Interviewer: How does an antibody grip a helical surface where oily side chains lie among acidic ones, which are costly to bury without a partner? That is the problem posed by this MmcQ/YjbR family DNA-binding protein from Vibrionaceae.

The target sequence is: MCDEESRVIRNEYIDYLLAKPCCEDSFPFGPEAHVFKVFNKMFALIGYRNEQLSITLKAAPEDVTFLTEEFTSIERGYHMNKKHWITITPSSDITVSMIEAWIDDSYSLVTSKLTKLEKSQIKK

The starting antibody Fv is: VH: QITLKESGPTLVKPTQTLTLTCTFSGFSLSRGGVRLSWIRQPPGKALEWLASISSTDFKTYNPSLKSRLTVTKDTSKNQVVLTMTNMDPVDTATYYCARVGNFNLDYWGQGTLVTVSS VL: DIQMTQSPSSLSTSVGDRVTITCRASQDVDDYVAWYQQKPGKAPKLLIYDADTLQSGVASRFSGSGSGTDFTFTISSLQPEDVATYFCQQKFSYPSTFGQGTKLEIK

Co-folded model of the target and the binder:
């Protein structure tokens, strides 16, 4: 039961991430660290911490402070710059739509730094 | 081409509920990376952030006012609505809606003055 | 909450002069500071973000600098159309907070 629900939830997030324009995925740190990039800039990582699914996303500093204080299941980025990254352990107080919103925010933050040419390719 | 406009009552009595509508054009709240925020400015005082709402309906509120604030959106009408309960004379301010693009308040409405007086 | 303290509260100077406005944060906010211009009766306009990055479409006479707790906003050569109130905002910590503003006038 738990393994099936965790696998279904993970696959939903992977599908959502892969649907982002120009998203490329890879496993640069082995099979348990699934990295998602846009024009070679990381915007998401799906992995495991203490055998639980984890999702690491880029966030604005004020969002990092808000989310880590509001939700016990959200921490400052594990092995990442703690000012710009959060790590989410999905739990009953965090909905799928909330995580999808934070995925959208991460993608948007990273793509805002792209060149004009790169941005034009995303809008295709 | 991006525009925002606040609308609602300009005079409210103490204890009443304020409802303000932000109507916007030139962008959509149906895609990620864009939010809409409400900010107020009491006469002669600093701006104060009130609330924000994202494209996926994620809402944040200033902790000092959280119990009095509700923000909602209607993406089909390009509108965001702020509700603030139990108004008091200290809440007299110009209320703005503004777009959050790339996490900065890059486009603002003209603002609407709301006076709270008996 | 992080307090943003601006100085001076008002300033009167001549066309062509260099204008400097400062903002001090009560805690380290790295470089997550924005500057806004608000002309009388008008909506605020974003000029600078991330302490020193000029917003698209903003004149090059405007600039910003600083990190940590001390931030400076500069107009290199004051123009008549720059009469406005200027204010800073920290975007480092929730909730985001603003300075009280600096009213700029022409002598």
């Amino acid at each position: 039961m738990c393994d099936e629900e965790s696998r279904v939830i993970r696959n939903e997030y992977i599908d959502y991430l892969l649907a982002k324009p120009c998203c490329e995925d890879s496993f640069p740190f082995g099979p348990e660290a699934h990295v998602f990039k846009v024009f070679n800039k990381m915007f998401a990582l799906i992995g495991y911490r203490n055998e639980q699914l984890s999702i690491t996303l880029k966030a604005a500093p004020e969002d990092v402070t808000f989310l880590t204080e509001e939700f016990t299941s959200i921490e400052r980025g594990y092995h990442m710059n703690k000012k710009h990254w959060i790590t989410i352990t999905p739990s009953s107080d965090i909905t799928v739509s909330m995580i999808e919103a934070w995925i959208d925010d991460s993608y948007s933050l990273v793509t805002s730094k792209l060149t004009k040419l790169e941005k034009s390719q995303i809008k295709k | 081409q991006i525009t925002l406009k606040e609308s609602g009552p300009t005079l409210v009595k103490p204890t009443q509920t304020l409802t303000l509508t932000c109507t916007f054009s030139g962008f959509s709240l149906s895609r990620g990376g864009v939010r809409l925020s409400w900010i107020r400015q009491p006469p002669g005082k600093a701006l104060e952030w009130l609330a924000s709402i994202s494209s996926t309906d994620f809402k944040t509120y200033n902790p000092s006012l959280k119990s009095r604030l509700t923000v909602t959106k209607d993406t089909s009408k390009n509108q965001v609505v702020l509700t603030m309960t139990n108004m008091d004379p200290v809440d007299t301010a110009t209320y703005y809606c503004a777009r959050v693009g790339n996490f900065n308040l890059d486009y603002w409405g003209q603002g609407t003055l709301v006076t709270v007086s008996s | 909450d992080i307090q943003m303290t601006q100085s001076p509260s008002s300033l009167s100077t001549s066309v062509g002069d260099r204008v400097t406005i400062t903002c001090r944060a009560s805690q380290d906010v790295d470089d997550y500071v924005a500057w806004y211009q608000q002309k009388p009766g008008k909506a605020p306009k974003l000029l600078i973000y991330d302490a020193d990055t000029l917003q698209s479409g903003v004149a090059s006479r405007f600039s910003g600098s600083g990190s940590g707790t001390d931030f400076t906003f500069t107009i290199s050569s004051l123009q008549p159309e720059d009469v406005a109130t200027y204010f800073c905002q920290q975007k480092f910590s929730y909730p985001s907070t603003f300075g009280q503003g600096t009213k700029l006038e022409i002598k």

Designer: Every structure and binding change here is a model's prediction, not a measurement. Residues marked heavy or light are the antibody's, numbered sequentially along each chain; all others are the target's. Each mutant is built on and compared with the template, the best design so far.

Interviewer: Light Ser93, in CDR-L3, grazes Glu62 and Thr65. What does light Ser93 to Asn do?

Designer: Predicted affinity decreases. No reliable pose emerges, so contacts cannot explain why.

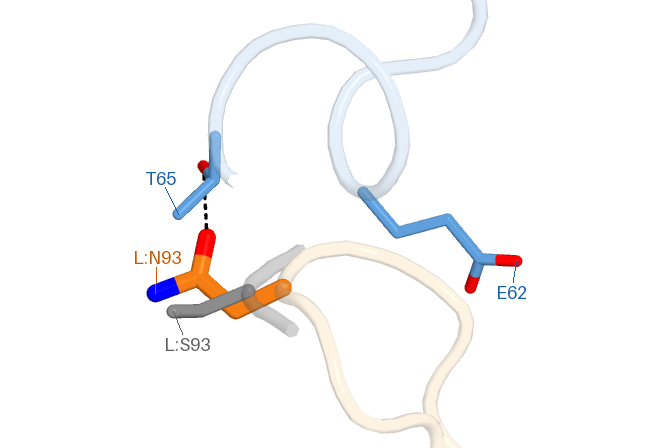
Light Ser93 to Asn, with the old side chain gray, the new one orange, and target Glu62 and Thr65 blue. Each close-up shows one of several predicted models, with close polar atoms joined by dashes; only those that persist from model to model count as bonds in the text.

Interviewer: What about light Tyr32 to Gln with light Lys91 to Asn? The tyrosine rests against Pro61 and His84, hydrogen-bonding to the latter, and the lysine forms a salt bridge with Glu62.

Designer: The pair decreases predicted affinity and leaves the pose uncertain. Losing a ring and a charge pair together may be too costly.

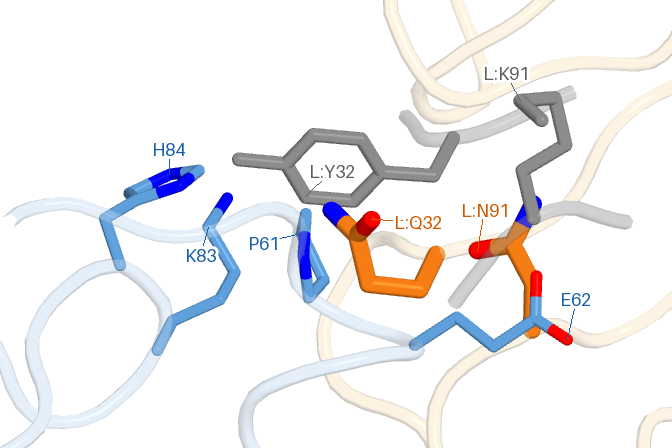
Light Tyr32 to Gln and light Lys91 to Asn, with target Pro61, Glu62, Lys83 and His84.

Interviewer: And heavy Ser54 to Trp, in CDR-H2, where serine only brushes Ala101?

Designer: Predicted affinity increases, and this becomes the template. The tryptophan hydrogen-bonds to Asp105. Its large ring probably fills space that serine leaves empty while offering the acid a donor.

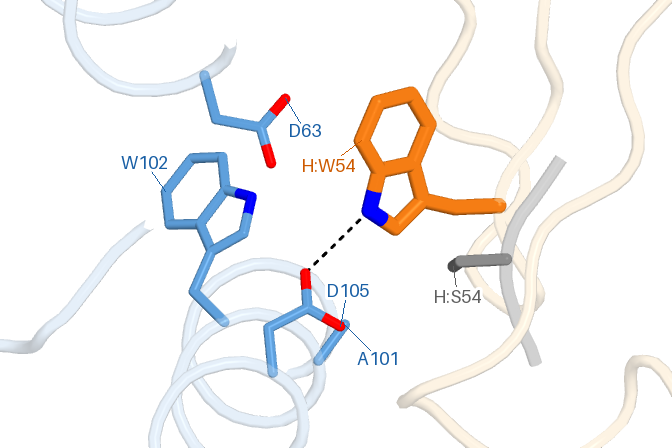
Heavy Ser54 to Trp, with target Asp63, Ala101, Trp102 and Asp105.

Interviewer: Suppose light Tyr32 to Gln comes alone, replacing the ring against Pro61 and His84?

Designer: Predicted affinity holds steady, so the template stays. Glutamine keeps only the Pro61 contact, while a backbone hydrogen bond forms from light Ser96 to Glu62 and another, from light Tyr94 to Thr65, disappears. That casts suspicion on the earlier light Lys91 edit, although the templates differ.

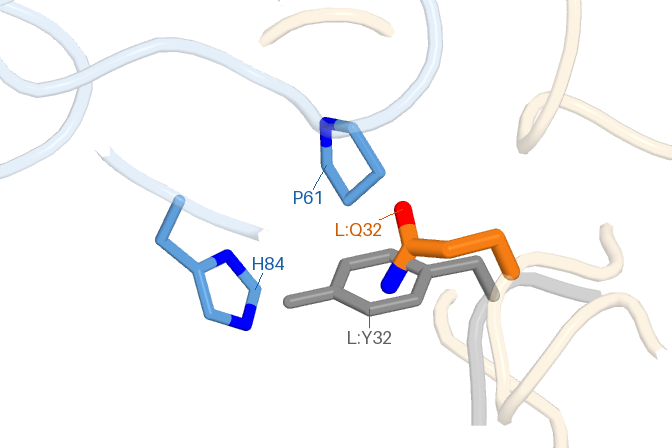
Light Tyr32 to Gln, with target Pro61 and His84.

Interviewer: Heavy Thr56 lies against Ser97 and Ala101. How does heavy Thr56 to Asn fare?

Designer: It leaves predicted affinity about level and is not kept. Asparagine still meets Ala101 and hydrogen-bonds to the Ser97 backbone, apparently an even trade.

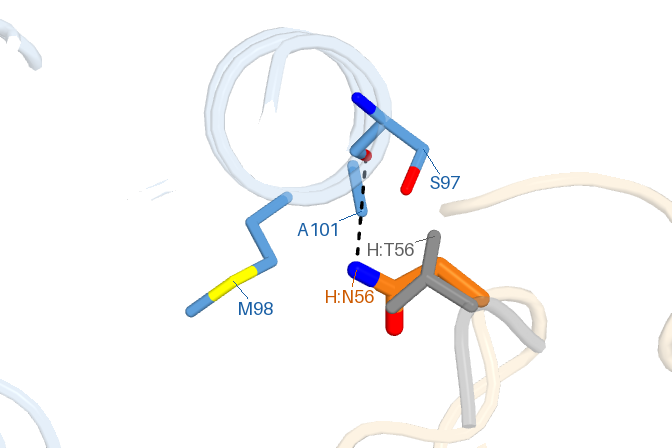
Heavy Thr56 to Asn, with target Ser97, Met98 and Ala101.

Interviewer: In CDR-H3, heavy Phe103 covers Ala60, Asp105 and Leu109. What follows from heavy Phe103 to Tyr?

Designer: No real change in predicted affinity, so phenylalanine stays. Tyrosine retains Ala60 and Leu109, and heavy Asn102 gains a hydrogen bond to Ser108, but contacts elsewhere slip. Either ring seems to suit this nonpolar spot.

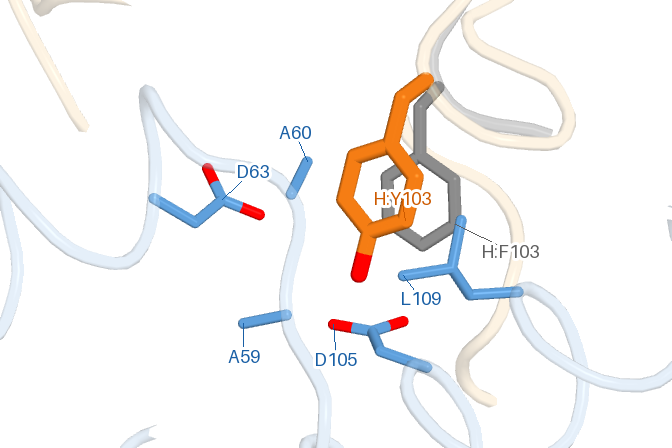
Heavy Phe103 to Tyr, with target Ala60, Asp105 and Leu109.

Interviewer: And light Asp50 to Gln, where the CDR-L2 aspartate pairs with Lys113?

Designer: Predicted affinity is essentially unchanged, and so the template stands. Glutamine hardly reaches Lys113, while light Lys91 regains a salt bridge to Glu62 that this template lacks. One bridge may offset the other.

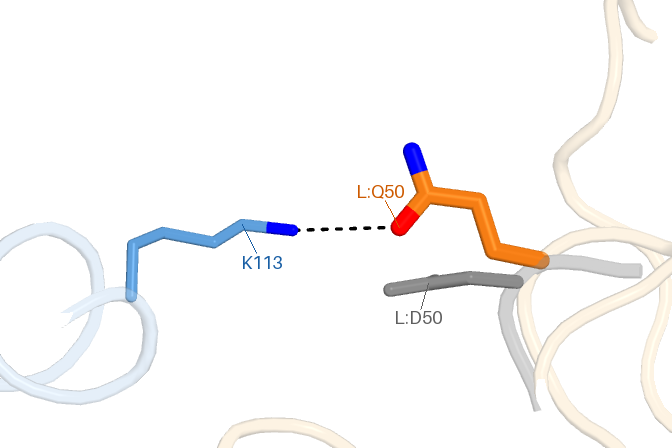
Light Asp50 to Gln, with target Lys113.

Interviewer: Heavy Phe58, in CDR-H2, sits among Phe66, Leu67, Phe71, Met98 and Trp102. What about heavy Phe58 to Tyr?

Designer: Predicted affinity decreases sharply. There is no trustworthy pose to inspect, but the added hydroxyl may find neither room nor a partner in that hydrophobic patch.

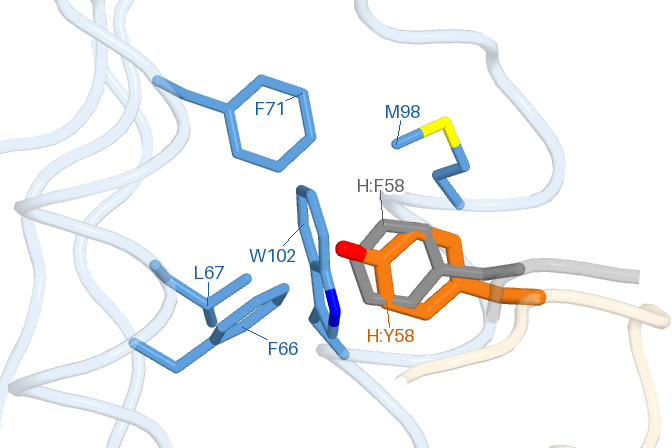
Heavy Phe58 to Tyr, with target Phe66, Leu67, Phe71, Met98 and Trp102.

Interviewer: Take heavy Gly32 to Tyr with light Asp30 to Gly. The CDR-H1 glycine's backbone hydrogen-bonds to Asp104, and the CDR-L1 aspartate pairs with Lys83.

Designer: This mutant shows a large decrease in predicted affinity, with no dependable pose. Crowding in the heavy loop or loosening of the light one could be responsible; the edits cannot be separated.

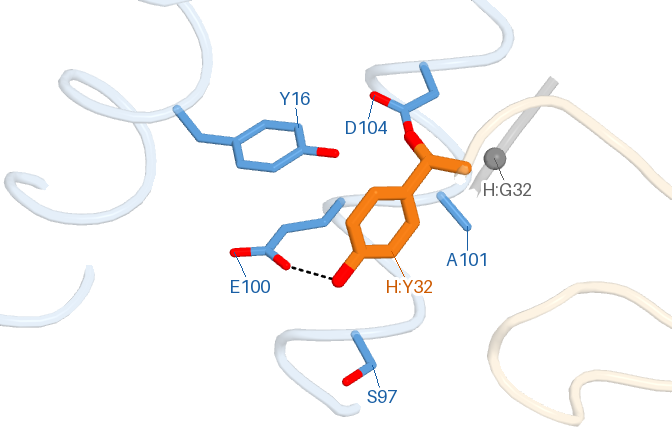
Heavy Gly32 to Tyr, with target Glu100, Ala101 and Asp104.

Interviewer: What does light Tyr32 to Trp do at the Pro61 and His84 contact?

Designer: Predicted affinity barely moves, and tyrosine stays. Tryptophan lies against Ala60, Pro61 and Leu109 but gives up His84. Tyrosine, glutamine and tryptophan all reach Pro61, which may explain the tolerance.

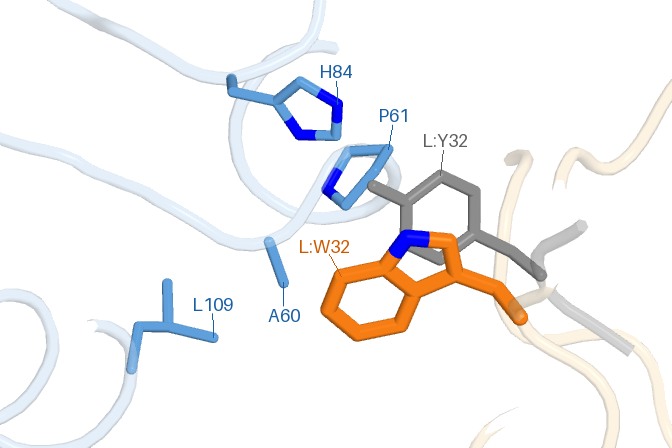
Light Tyr32 to Trp, with target Ala60, Pro61, His84 and Leu109.

Interviewer: Heavy Gly33 hydrogen-bonds to Asp105 through its backbone. And heavy Gly33 to Thr?

Designer: That increases predicted affinity and joins the template. Threonine nestles against Asp104 and Asp105, though some contacts go, including the bond from heavy Gly32 to Asp104. Its branched side chain may add surface and stiffen the loop.

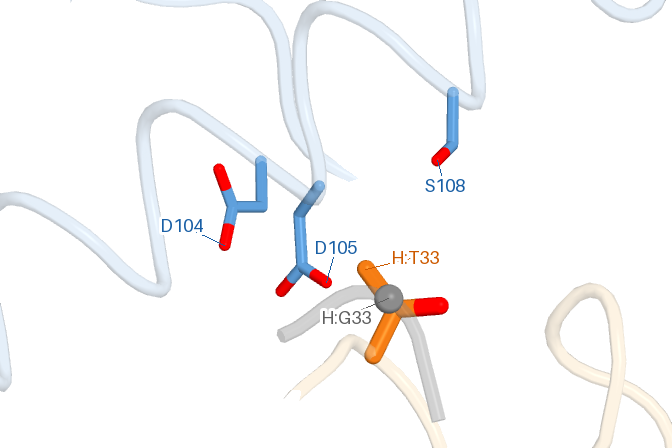
Heavy Gly33 to Thr, with target Asp104, Asp105 and Ser108.

Interviewer: Consider heavy Thr60 to Met with light Phe92 to Met. The threonine touches Phe66; the phenylalanine touches Pro61 and Lys83 and shares a backbone-to-backbone hydrogen bond with Glu62.

Designer: Predicted affinity increases, and both edits carry forward. The methionines keep those same partners, light Asp30 settles against Lys83, and light Asp50 loses its salt bridge. Flexible side chains may fit better, but the contacts offer no clear explanation.

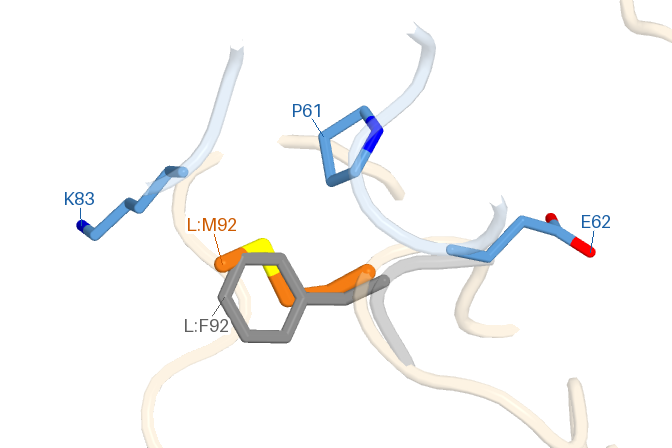
Light Phe92 to Met, with target Pro61, Glu62 and Lys83.

Interviewer: What if one is reversed, light Met92 to Phe, beside Pro61, Glu62 and Lys83?

Designer: Predicted affinity stays about the same, as do the contacts. That points to heavy Met60 as the source of the gain, perhaps through a snugger fit on Phe66. The template keeps both methionines.

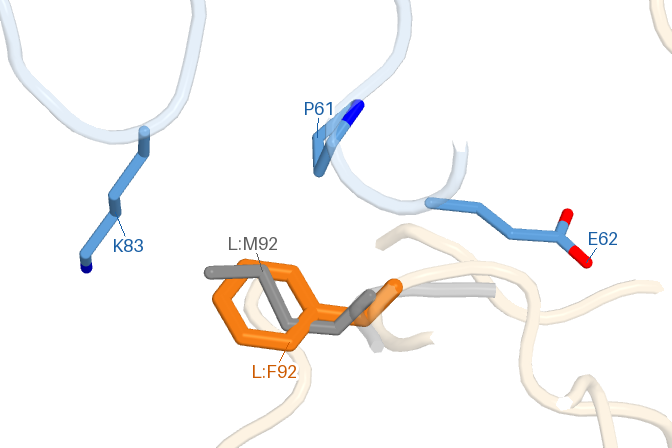
Light Met92 to Phe, with target Pro61, Glu62 and Lys83.

Interviewer: Light Tyr94 leans on Thr65 and Phe66, with a backbone hydrogen bond to Thr65. How about light Tyr94 to His?

Designer: The edit is neutral for predicted affinity and is dropped. Histidine preserves the backbone bond and the Phe66 contact, which may be all this position needs.

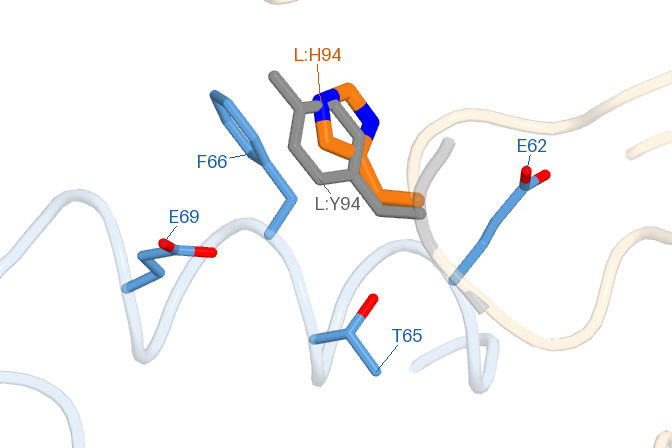
Light Tyr94 to His, with target Glu62, Thr65, Phe66 and Glu69.

Interviewer: And heavy Phe58 to Glu with light Asp28 to Glu? The ring now contacts Phe66, Leu67, Phe71 and Met98, while the aspartate skims Lys83.

Designer: Predicted affinity is little changed, and neither is kept. Heavy Glu58 touches Phe71 but sits near the like charge of Glu70, and light Glu28 remains peripheral. Heavy Trp54 now reaches Leu67 and light Asp50 pairs with Lys113 again, possibly compensating.

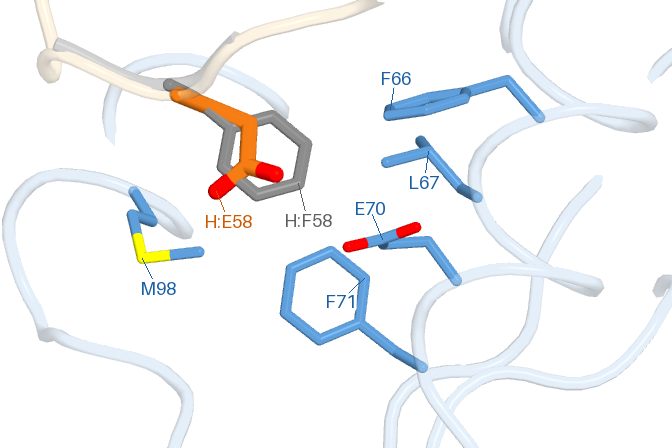
Heavy Phe58 to Glu, with target Phe66, Leu67, Glu70, Phe71 and Met98.

Interviewer: What about heavy Phe58 to Leu, in that same patch, with light Asp30 to Glu, where aspartate lies against Lys83 in a salt bridge?

Designer: Predicted affinity increases greatly, giving a new template. Leucine contacts Phe66 and Phe71, and glutamate trades Lys83 for a hydrogen bond to His84. Neither edit can be credited alone. Still, size may matter at heavy position 58, since tyrosine fares badly while mutants with the smaller glutamate or leucine do not.

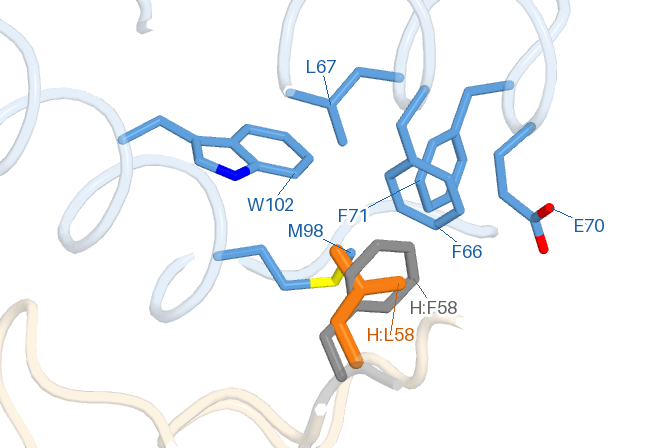
Heavy Phe58 to Leu, with target Phe66, Leu67, Phe71 and Met98.

Interviewer: Which design ranks highest overall?

Designer: That one, with a confidently modelled interface and predicted affinity far above the start. It carries heavy Thr33, Trp54, Leu58 and Met60, and light Glu30 and Met92.

Its sequence is: VH: QITLKESGPTLVKPTQTLTLTCTFSGFSLSRGTVRLSWIRQPPGKALEWLASIWSTDLKMYNPSLKSRLTVTKDTSKNQVVLTMTNMDPVDTATYYCARVGNFNLDYWGQGTLVTVSS VL: DIQMTQSPSSLSTSVGDRVTITCRASQDVEDYVAWYQQKPGKAPKLLIYDADTLQSGVASRFSGSGSGTDFTFTISSLQPEDVATYFCQQKMSYPSTFGQGTKLEIK

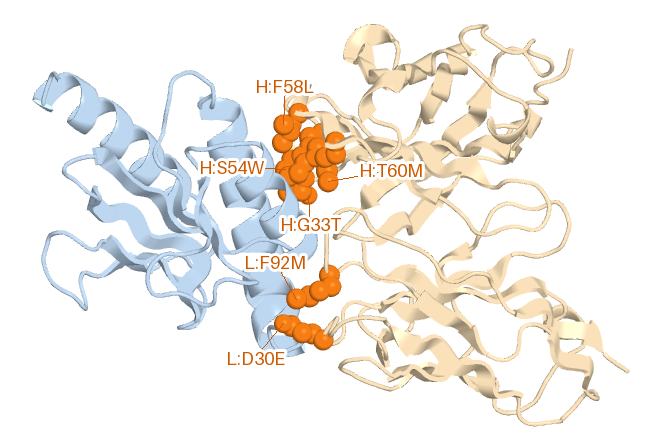
The final complex, with the target pale blue, the antibody pale orange and side chains that differ from the start as orange spheres.

Interviewer: So what does this target want from a binder?

Designer: The predictions favor hydrophobic CDR-H2 side chains: bulky heavy Trp54, which ends up against Asp63 and Trp102, compact heavy Leu58 on Phe66 and Phe71, and flexible heavy Met60 on Phe66. At the acidic stretch, heavy Arg35, never varied, bridges Asp63 and Asp105, with small, branched heavy Thr33 nearby and an aromatic ring at heavy position 103 covering Ala60 and Leu109.

The light chain supplies backbone hydrogen bonds from positions 92 and 94, where side chains have some latitude, and polar partners for His84 at positions 30 and 32. The salt bridge to Lys113 looks dispensable. The predictions disfavor heavy Tyr58 and light Asn93, along with two combinations: heavy Tyr32 with light Gly30, and light Gln32 with light Asn91.